Editing a nanobody against nitrogen regulatory protein P-II

The binder covers a patch of nitrogen regulatory protein P-II, from the Terrabacteria group, made of two helical stretches and an adjoining loop. The surface mixes charged side chains with small polar and hydrophobic ones. Nothing here is measured: every structure and every effect on binding is a computed prediction.

Target sequence: MKEVMCIIRLNKVNKTKEALAEAGFPSITCRKVLGRGKKSIDKAYAEAYVEAGEIPPSSYGENLSERGRLIPKRFITLVVKDDEVKTVVDAVISVNSTGTPGDGKIFILPVDEVYRVRDGQSGESAI

Starting nanobody sequence: QVQLVESGGGLVQAGDSLRLSCAASGRTRGTFALGWFRQALGKEREFVAVINKFTPDTYYTDSVKGRFTISRDNAKNTVYLQMNSLKPEDTAVYYCARGGVFRPGRVTRPEEYDYWGQGTQVTVSS

Co-folded model of the target and the binder:
Amino acid sequence: MKEVMCIIRLNKVNKTKEALAEAGFPSITCRKVLGRGKKSIDKAYAEAYVEAGEIPPSSYGENLSERGRLIPKRFITLVVKDDEVKTVVDAVISVNSTGTPGDGKIFILPVDEVYRVRDGQSGESAI
Amino acid sequence: QVQLVESGGGLVQAGDSLRLSCAASGRTRGTFALGWFRQALGKEREFVAVINKFTPDTYYTDSVKGRFTISRDNAKNTVYLQMNSLKPEDTAVYYCARGGVFRPGRVTRPEEYDYWGQGTQVTVSS
Repeated sequence: MKEVMCIIRLNKVNKTKEALAEAGFPSITCRKVLGRGKKSIDKAYAEAYVEAGEIPPSSYGENLSERGRLIPKRFITLVVKDDEVKTVVDAVISVNSTGTPGDGKIFILPVDEVYRVRDGQSGESAI
Repeated sequence: QVQLVESGGGLVQAGDSLRLSCAASGRTRGTFALGWFRQALGKEREFVAVINKFTPDTYYTDSVKGRFTISRDNAKNTVYLQMNSLKPEDTAVYYCARGGVFRPGRVTRPEEYDYWGQGTQVTVSS
């Protein structure tokens, strides 16, 4: 089993979830993160929120003055079988790749054990 | 199993238009690049166009840019190729194909596609 961890643009999250669901992976975890990008921090920060249709946090100016390089991203993670990793990676790349800096990254991590909390079952049948 | 079936080919005059369709039967899970290729008599199969399954992104070979338009209808599981201003050099068997990954701004090779149709003949007379 593998965990597939994706850091992607705010405006690509909905299409990425759609592509993963179509490929047979509707169960994902998604959360907000801050990440360092290669674009100008001021422009990239504003564009990320505008592209996602979100209002920038009132404190983002403090983040800029303190670190100067963090921008908002989305973190998507799911656990899959070893033979499913390629399909998930292909889905994420197909939706998110523009050929420009800031398209994101995918990390593949081993998962030793999975337990389903509902009934305590373990292994691939647990998810 | 995915089965791809092309339709809409035929014999036309130079300057005419044709619309090819490619319907997929069965599930297309794990295919994110939807493409058209063609093979003229005595030549290698060549890339024509590709569309992303989930975004509006497309890419075309140089010889068809501005004349051909690829599109899709995901609800019907169908891909289209609108071919305008046809030329005799467009004469070929046209194949639809589906592959695992879309990559922006590049010609894709036949080896990147997992599913192929049987082909439909397009003949353009002068």

Numbering runs sequentially along each chain and follows no antibody scheme. On the target, one helical stretch spans K12 to A23, the other D90 to V95, and the loop holds S97 to G99. All edits are to the binder, in its loops CDR1, CDR2 and CDR3. Each round is compared with the parent sequence, the best design up to that point.

1. Binder K53 in CDR2 forms a salt bridge with target E22, while F102 in CDR3 rests against target S94 and hydrogen bonds to it through the backbone. How would a version carrying K53S+F102V compare in affinity?

Result: Much lower predicted affinity, with no dependable placement on the target. Losing a charge pair and losing a broad ring could each be costly, and this round cannot separate them.

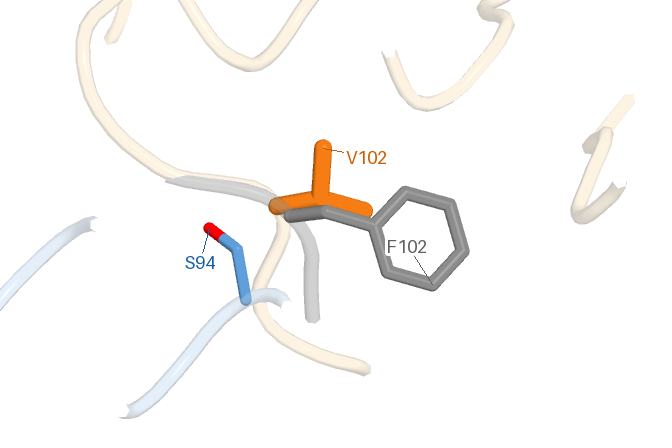
F102V beside target S94, with the old side chain gray, the new one orange and the target's residues blue. Here and below, any dashes link polar atoms that lie close in one sampled model; some don't hold up in repeat predictions, and the text doesn't count them.

2. F102Q alone replaces the binder ring lying against target S94 with a flexible polar amide. Does it compromise binding?

Result: Yes, predicted binding is severely compromised, and no clear pose emerges. Glutamine has the same backbone groups available for hydrogen bonding, so the loss probably traces to the side chain.

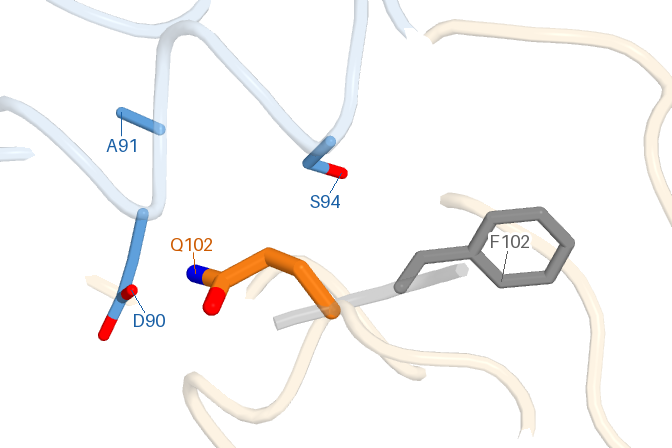
F102Q with target D90, A91 and S94.

3. F102L exchanges the same ring over target S94 for a branched hydrophobic side chain. Is this variant expected to keep, gain or lose binding?

Result: Likely to lose binding, by a wide margin. Its position on the target is uncertain. Hydrophobicity alone seems insufficient here, which suggests that the size or flat shape of phenylalanine matters.

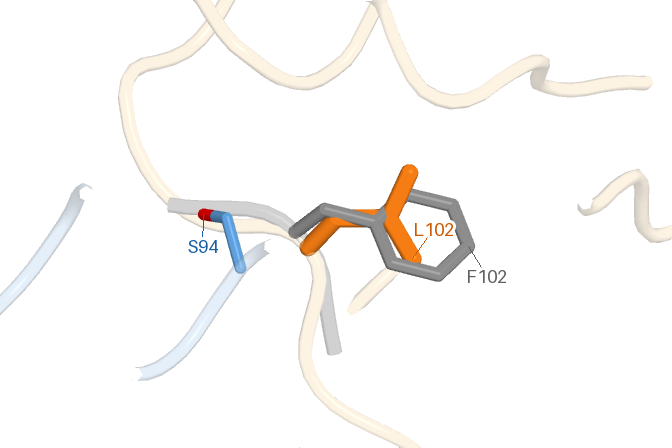
F102L next to target S94.

4. Binder F32 in CDR1 touches target D90, A91 and S94, and P104 in CDR3 meets target S97 and T98. How does predicted affinity change with F32Y+P104V?

Result: Predicted affinity rises, and this becomes the parent sequence. Y32 stays against target A91 and S94. V104 keeps proline's contacts, reaches target G99 and adds a backbone hydrogen bond to S97. Elsewhere, binder T55 now meets target V95, binder D57 forms a salt bridge with target K12, and binder R103 touches target I93. Replacing proline frees a backbone NH and may let CDR3 settle along the target loop, though neither edit can be credited alone.

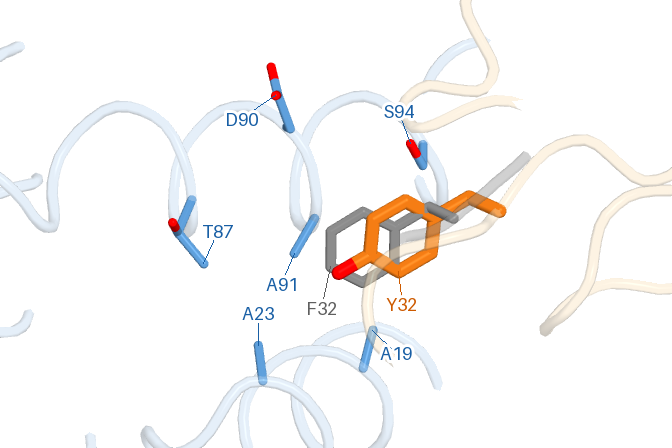
F32Y among target residues including D90, A91 and S94.

5. Binder Y32 contacts target A91 and S94. F54 in CDR2 spans target E18, A19, E22 and V95, with a backbone hydrogen bond to K15. Tighter or looser binding after Y32I+F54N?

Result: Far looser, as modelled, and without a reliable pose. Removing both rings plausibly leaves the helices poorly covered, but each edit's share is unknown.

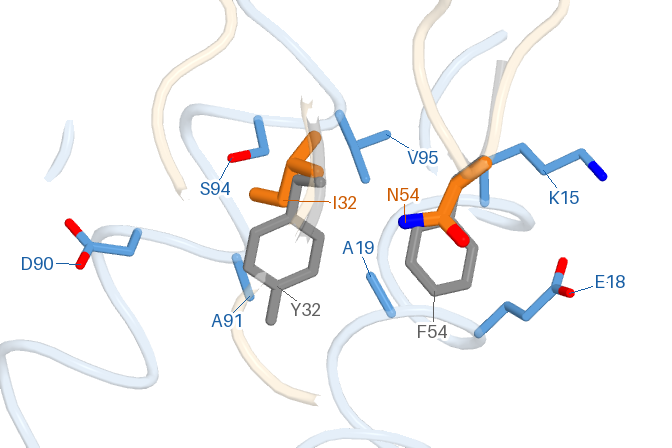
Y32I+F54N overlaid on the parent's pose, with target residues including K15, A19, A91 and S94.

6. Binder T55 leans on target V95, and binder F102 on target S94. If a version differs from the parent sequence only by T55Q+F102N, how does its affinity compare?

Result: Predicted affinity is much lower, and the binder cannot be placed with confidence. F102N resembles the damaging amide substitution of round 2 and could be explanation enough, so little can be concluded about T55Q.

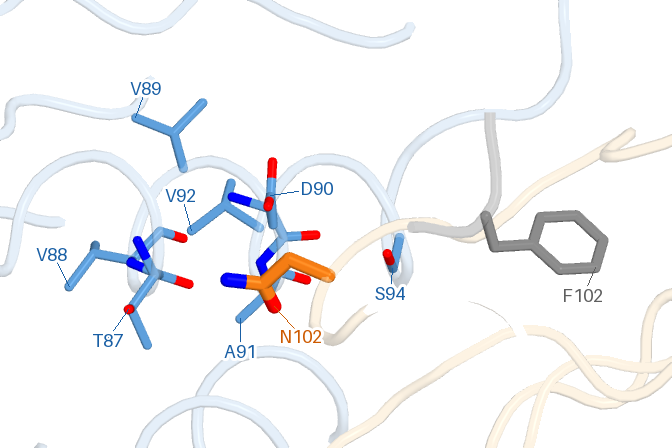
F102N overlaid on the parent's pose, near target D90, A91 and S94.

7. F54Q+F102W puts an amide in place of the binder ring over target E18, A19, E22 and V95, and enlarges the ring over target S94. Is binding compromised?

Result: Yes, heavily, according to the prediction. Q54 touches target A19 and V95 and hydrogen bonds to E22, but the backbone bond to K15 is gone. W102 preserves the contacts with target S94. Binder D57 and R103 lose their respective partners, target K12 and I93. A polar residue at 54 may be a poor trade for hydrophobic packing, or the bulkier tryptophan may shift the loops.

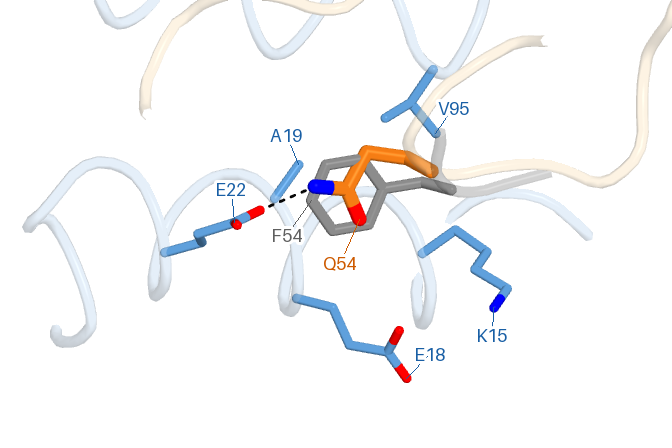
F54Q with target K15, E18, A19, E22 and V95.

8. Binder R29 in CDR1 lies against target E22, while Y59 in CDR2 only grazes target T98. Should R29M+Y59I be expected to keep, gain or lose binding?

Result: Likely to lose binding, though less severely than in the earlier losses. M29 hardly reaches E22, and I59 has no consistent contact with the target. Removing a positive charge near the glutamate is a reasonable explanation, but the lost tyrosine may also contribute.

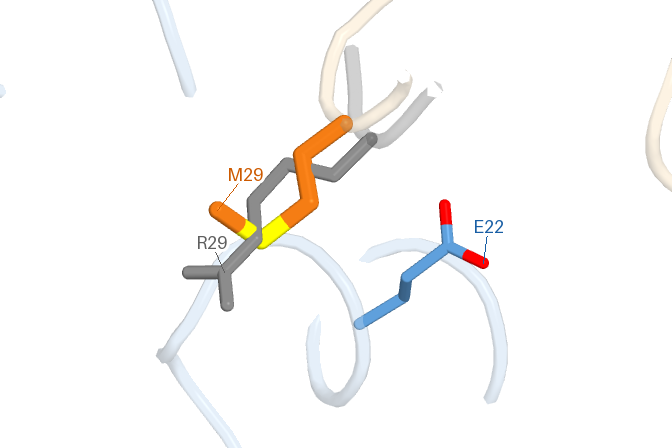
R29M beside target E22.

9. K53N replaces the binder lysine that pairs with target E22 by a shorter, neutral residue. What happens to predicted affinity?

Result: Predicted affinity falls sharply, and the pose becomes uncertain. This edit isolates position 53. Asparagine has neither lysine's reach nor its charge, so the salt bridge appears to be an important anchor.

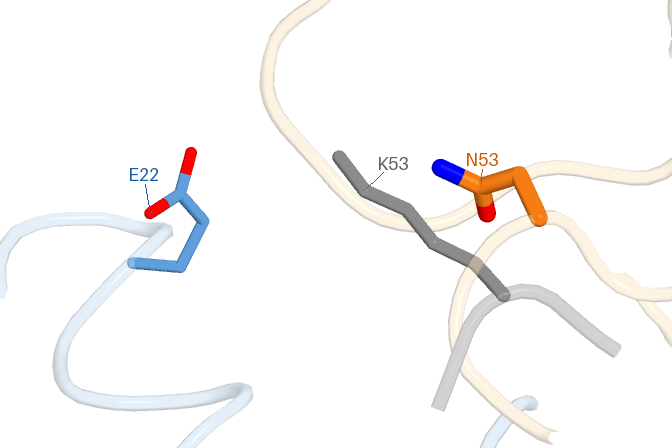
K53N beside target E22.

10. F54G removes the binder side chain that covers target E18, A19, E22 and V95. Is binding tighter or looser afterwards?

Result: Much looser in the prediction, with no settled pose. Glycine offers no side chain for packing and makes the backbone more flexible, either of which could unseat CDR2.

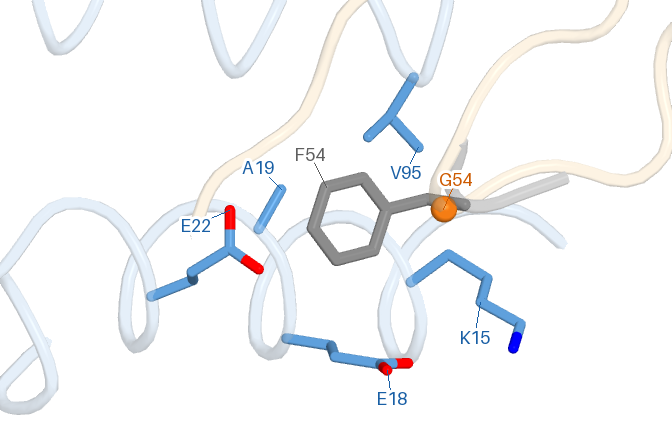
F54G overlaid on the parent's pose, with target K15, E18, A19, E22 and V95.

11. Binder T55 sits against target V95, and binder R103 against target I93. How would affinity compare in a version with aromatic rings at both positions, T55Y+R103W?

Result: Far lower predicted affinity, and no trustworthy pose to inspect. Both target partners are hydrophobic, so the difficulty may be excess bulk at one or both positions.

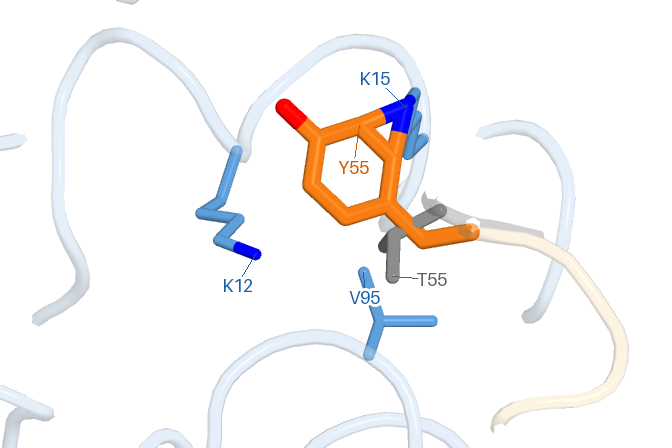
T55Y with target K12, K15 and V95.

12. R103L swaps the long, charged binder side chain touching target I93 for a compact nonpolar one. Does this compromise binding?

Result: It does not; predicted binding strengthens, and R103L joins the parent sequence. L103 touches the same I93, so the contacts alone do not explain the gain. Leucine is plausibly a better match for isoleucine and avoids the cost of partly burying a charge.

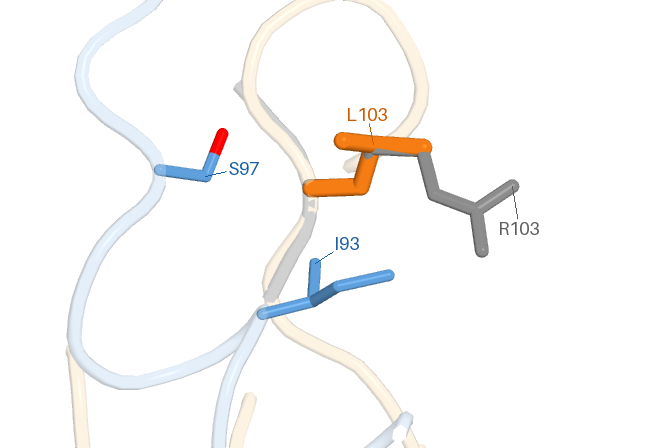
R103L with target I93 and S97.

13. In the new parent sequence, Y32 contacts target D90, A91 and S94, and F102 retains its packing and backbone bond with S94. Is Y32L+F102G expected to keep, gain or lose binding?

Result: Likely to lose a great deal of binding, with no convincing pose. Both rings around target S94 disappear together. The loss fits the sensitivity of position 102 and leaves the effect of Y32L unresolved.

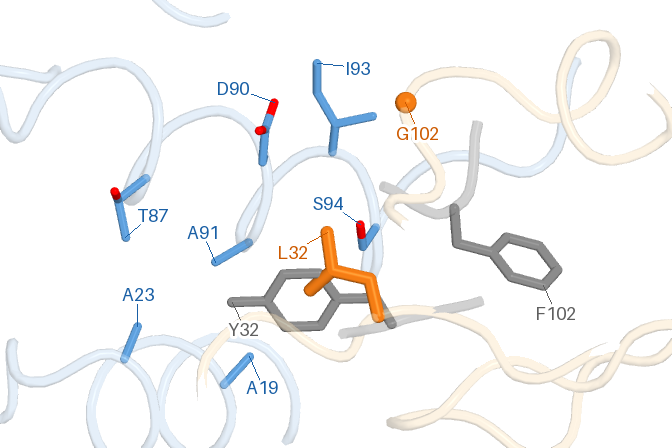
Y32L+F102G overlaid on the parent's pose, with target residues including D90, A91 and S94.

14. Binder K53 holds its salt bridge to target E22, and binder F54 rests on target E18, A19, E22 and V95. How does predicted affinity respond to K53R+F54M?

Result: Predicted affinity rises, and both edits enter the parent sequence. R53 maintains the salt bridge. M54 lies along target K15, E18 and A19, giving up E22 and V95, and makes the backbone hydrogen bond to K15 seen in earlier designs. Arginine preserves charge and reach, while flexible, nonpolar methionine may follow the helix more closely. Either edit could drive the gain, but in this pairing position 54 needs no ring.

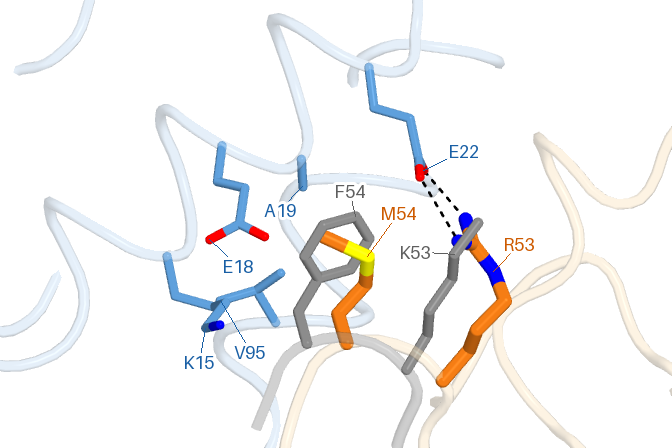
K53R+F54M with target K15, E18, A19, E22 and V95.

15. Binder N52 in CDR2 hydrogen bonds to the backbone of target S94. Tighter or looser binding after N52Y?

Result: Predicted to be far looser, with the binder's placement in doubt. A bond to the target backbone demands precise spacing, and the much larger tyrosine probably both breaks it and crowds its neighbours.

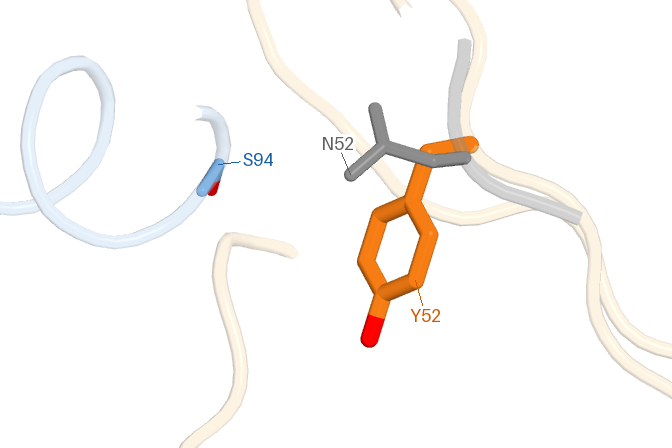
N52Y overlaid on the parent's pose, beside target S94.

16. Binder G100 in CDR3 just brushes target D90 and S94. Binder V104 follows target S97, T98 and G99, with a backbone hydrogen bond to S97. How would the affinity of a G100D+V104R version compare?

Result: Much lower predicted affinity, with no well-defined pose. Aspartate may be cramped or repelled by target D90, and arginine may fit the target loop poorly. The two effects cannot be told apart.

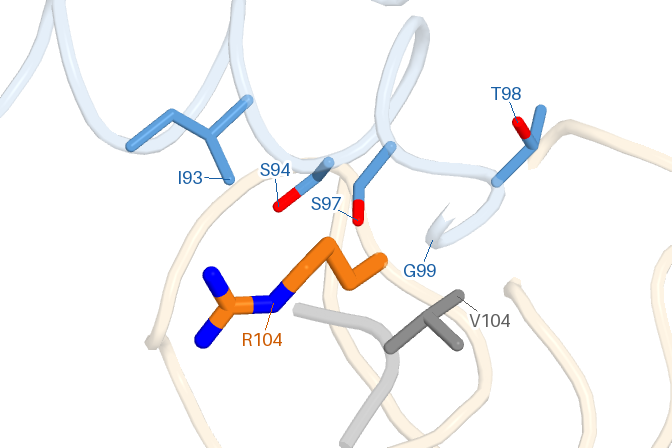
V104R overlaid on the parent's pose, with target I93, S94, S97, T98 and G99.

The best design overall comes from round 14 and carries F32Y+K53R+F54M+R103L+P104V. It is predicted to bind far better than the starting nanobody, and its interface is modelled with confidence.

Final sequence: QVQLVESGGGLVQAGDSLRLSCAASGRTRGTYALGWFRQALGKEREFVAVINRMTPDTYYTDSVKGRFTISRDNAKNTVYLQMNSLKPEDTAVYYCARGGVFLVGRVTRPEEYDYWGQGTQVTVSS

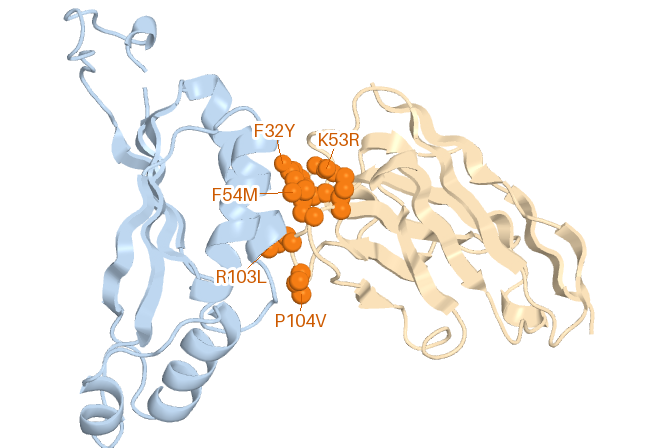
The whole final complex, with the target pale blue, the binder pale orange and side chains that differ from the start as orange spheres.

On the target helix bearing K15 to E22, the predictions favor a long, positively charged side chain at binder position 53 to pair with E22, and a sizeable nonpolar one at 54. Arginine with methionine is the best combination tried. Binder R29, also against E22, seems worth retaining, although it is only tested alongside another edit.

Around target S94, they favor asparagine at binder position 52 for the bond to the target backbone, and phenylalanine at 102, where every variant with a replacement fares far worse. An aromatic residue at 32 is supported less directly, through combined edits. Modestly sized binder side chains cover the rest: T55 on target V95, the unedited V101 and the new L103 on target I93, and V104 along the target loop, with a backbone bond to S97.

The predictions argue against short neutral residues at binder position 53, glycine at 54, tyrosine at 52 and non-aromatic residues at 102. On the weaker evidence of paired edits, they also discourage polar amides at 54, bulky rings at 55 and 103, and added charges at 100 and 104.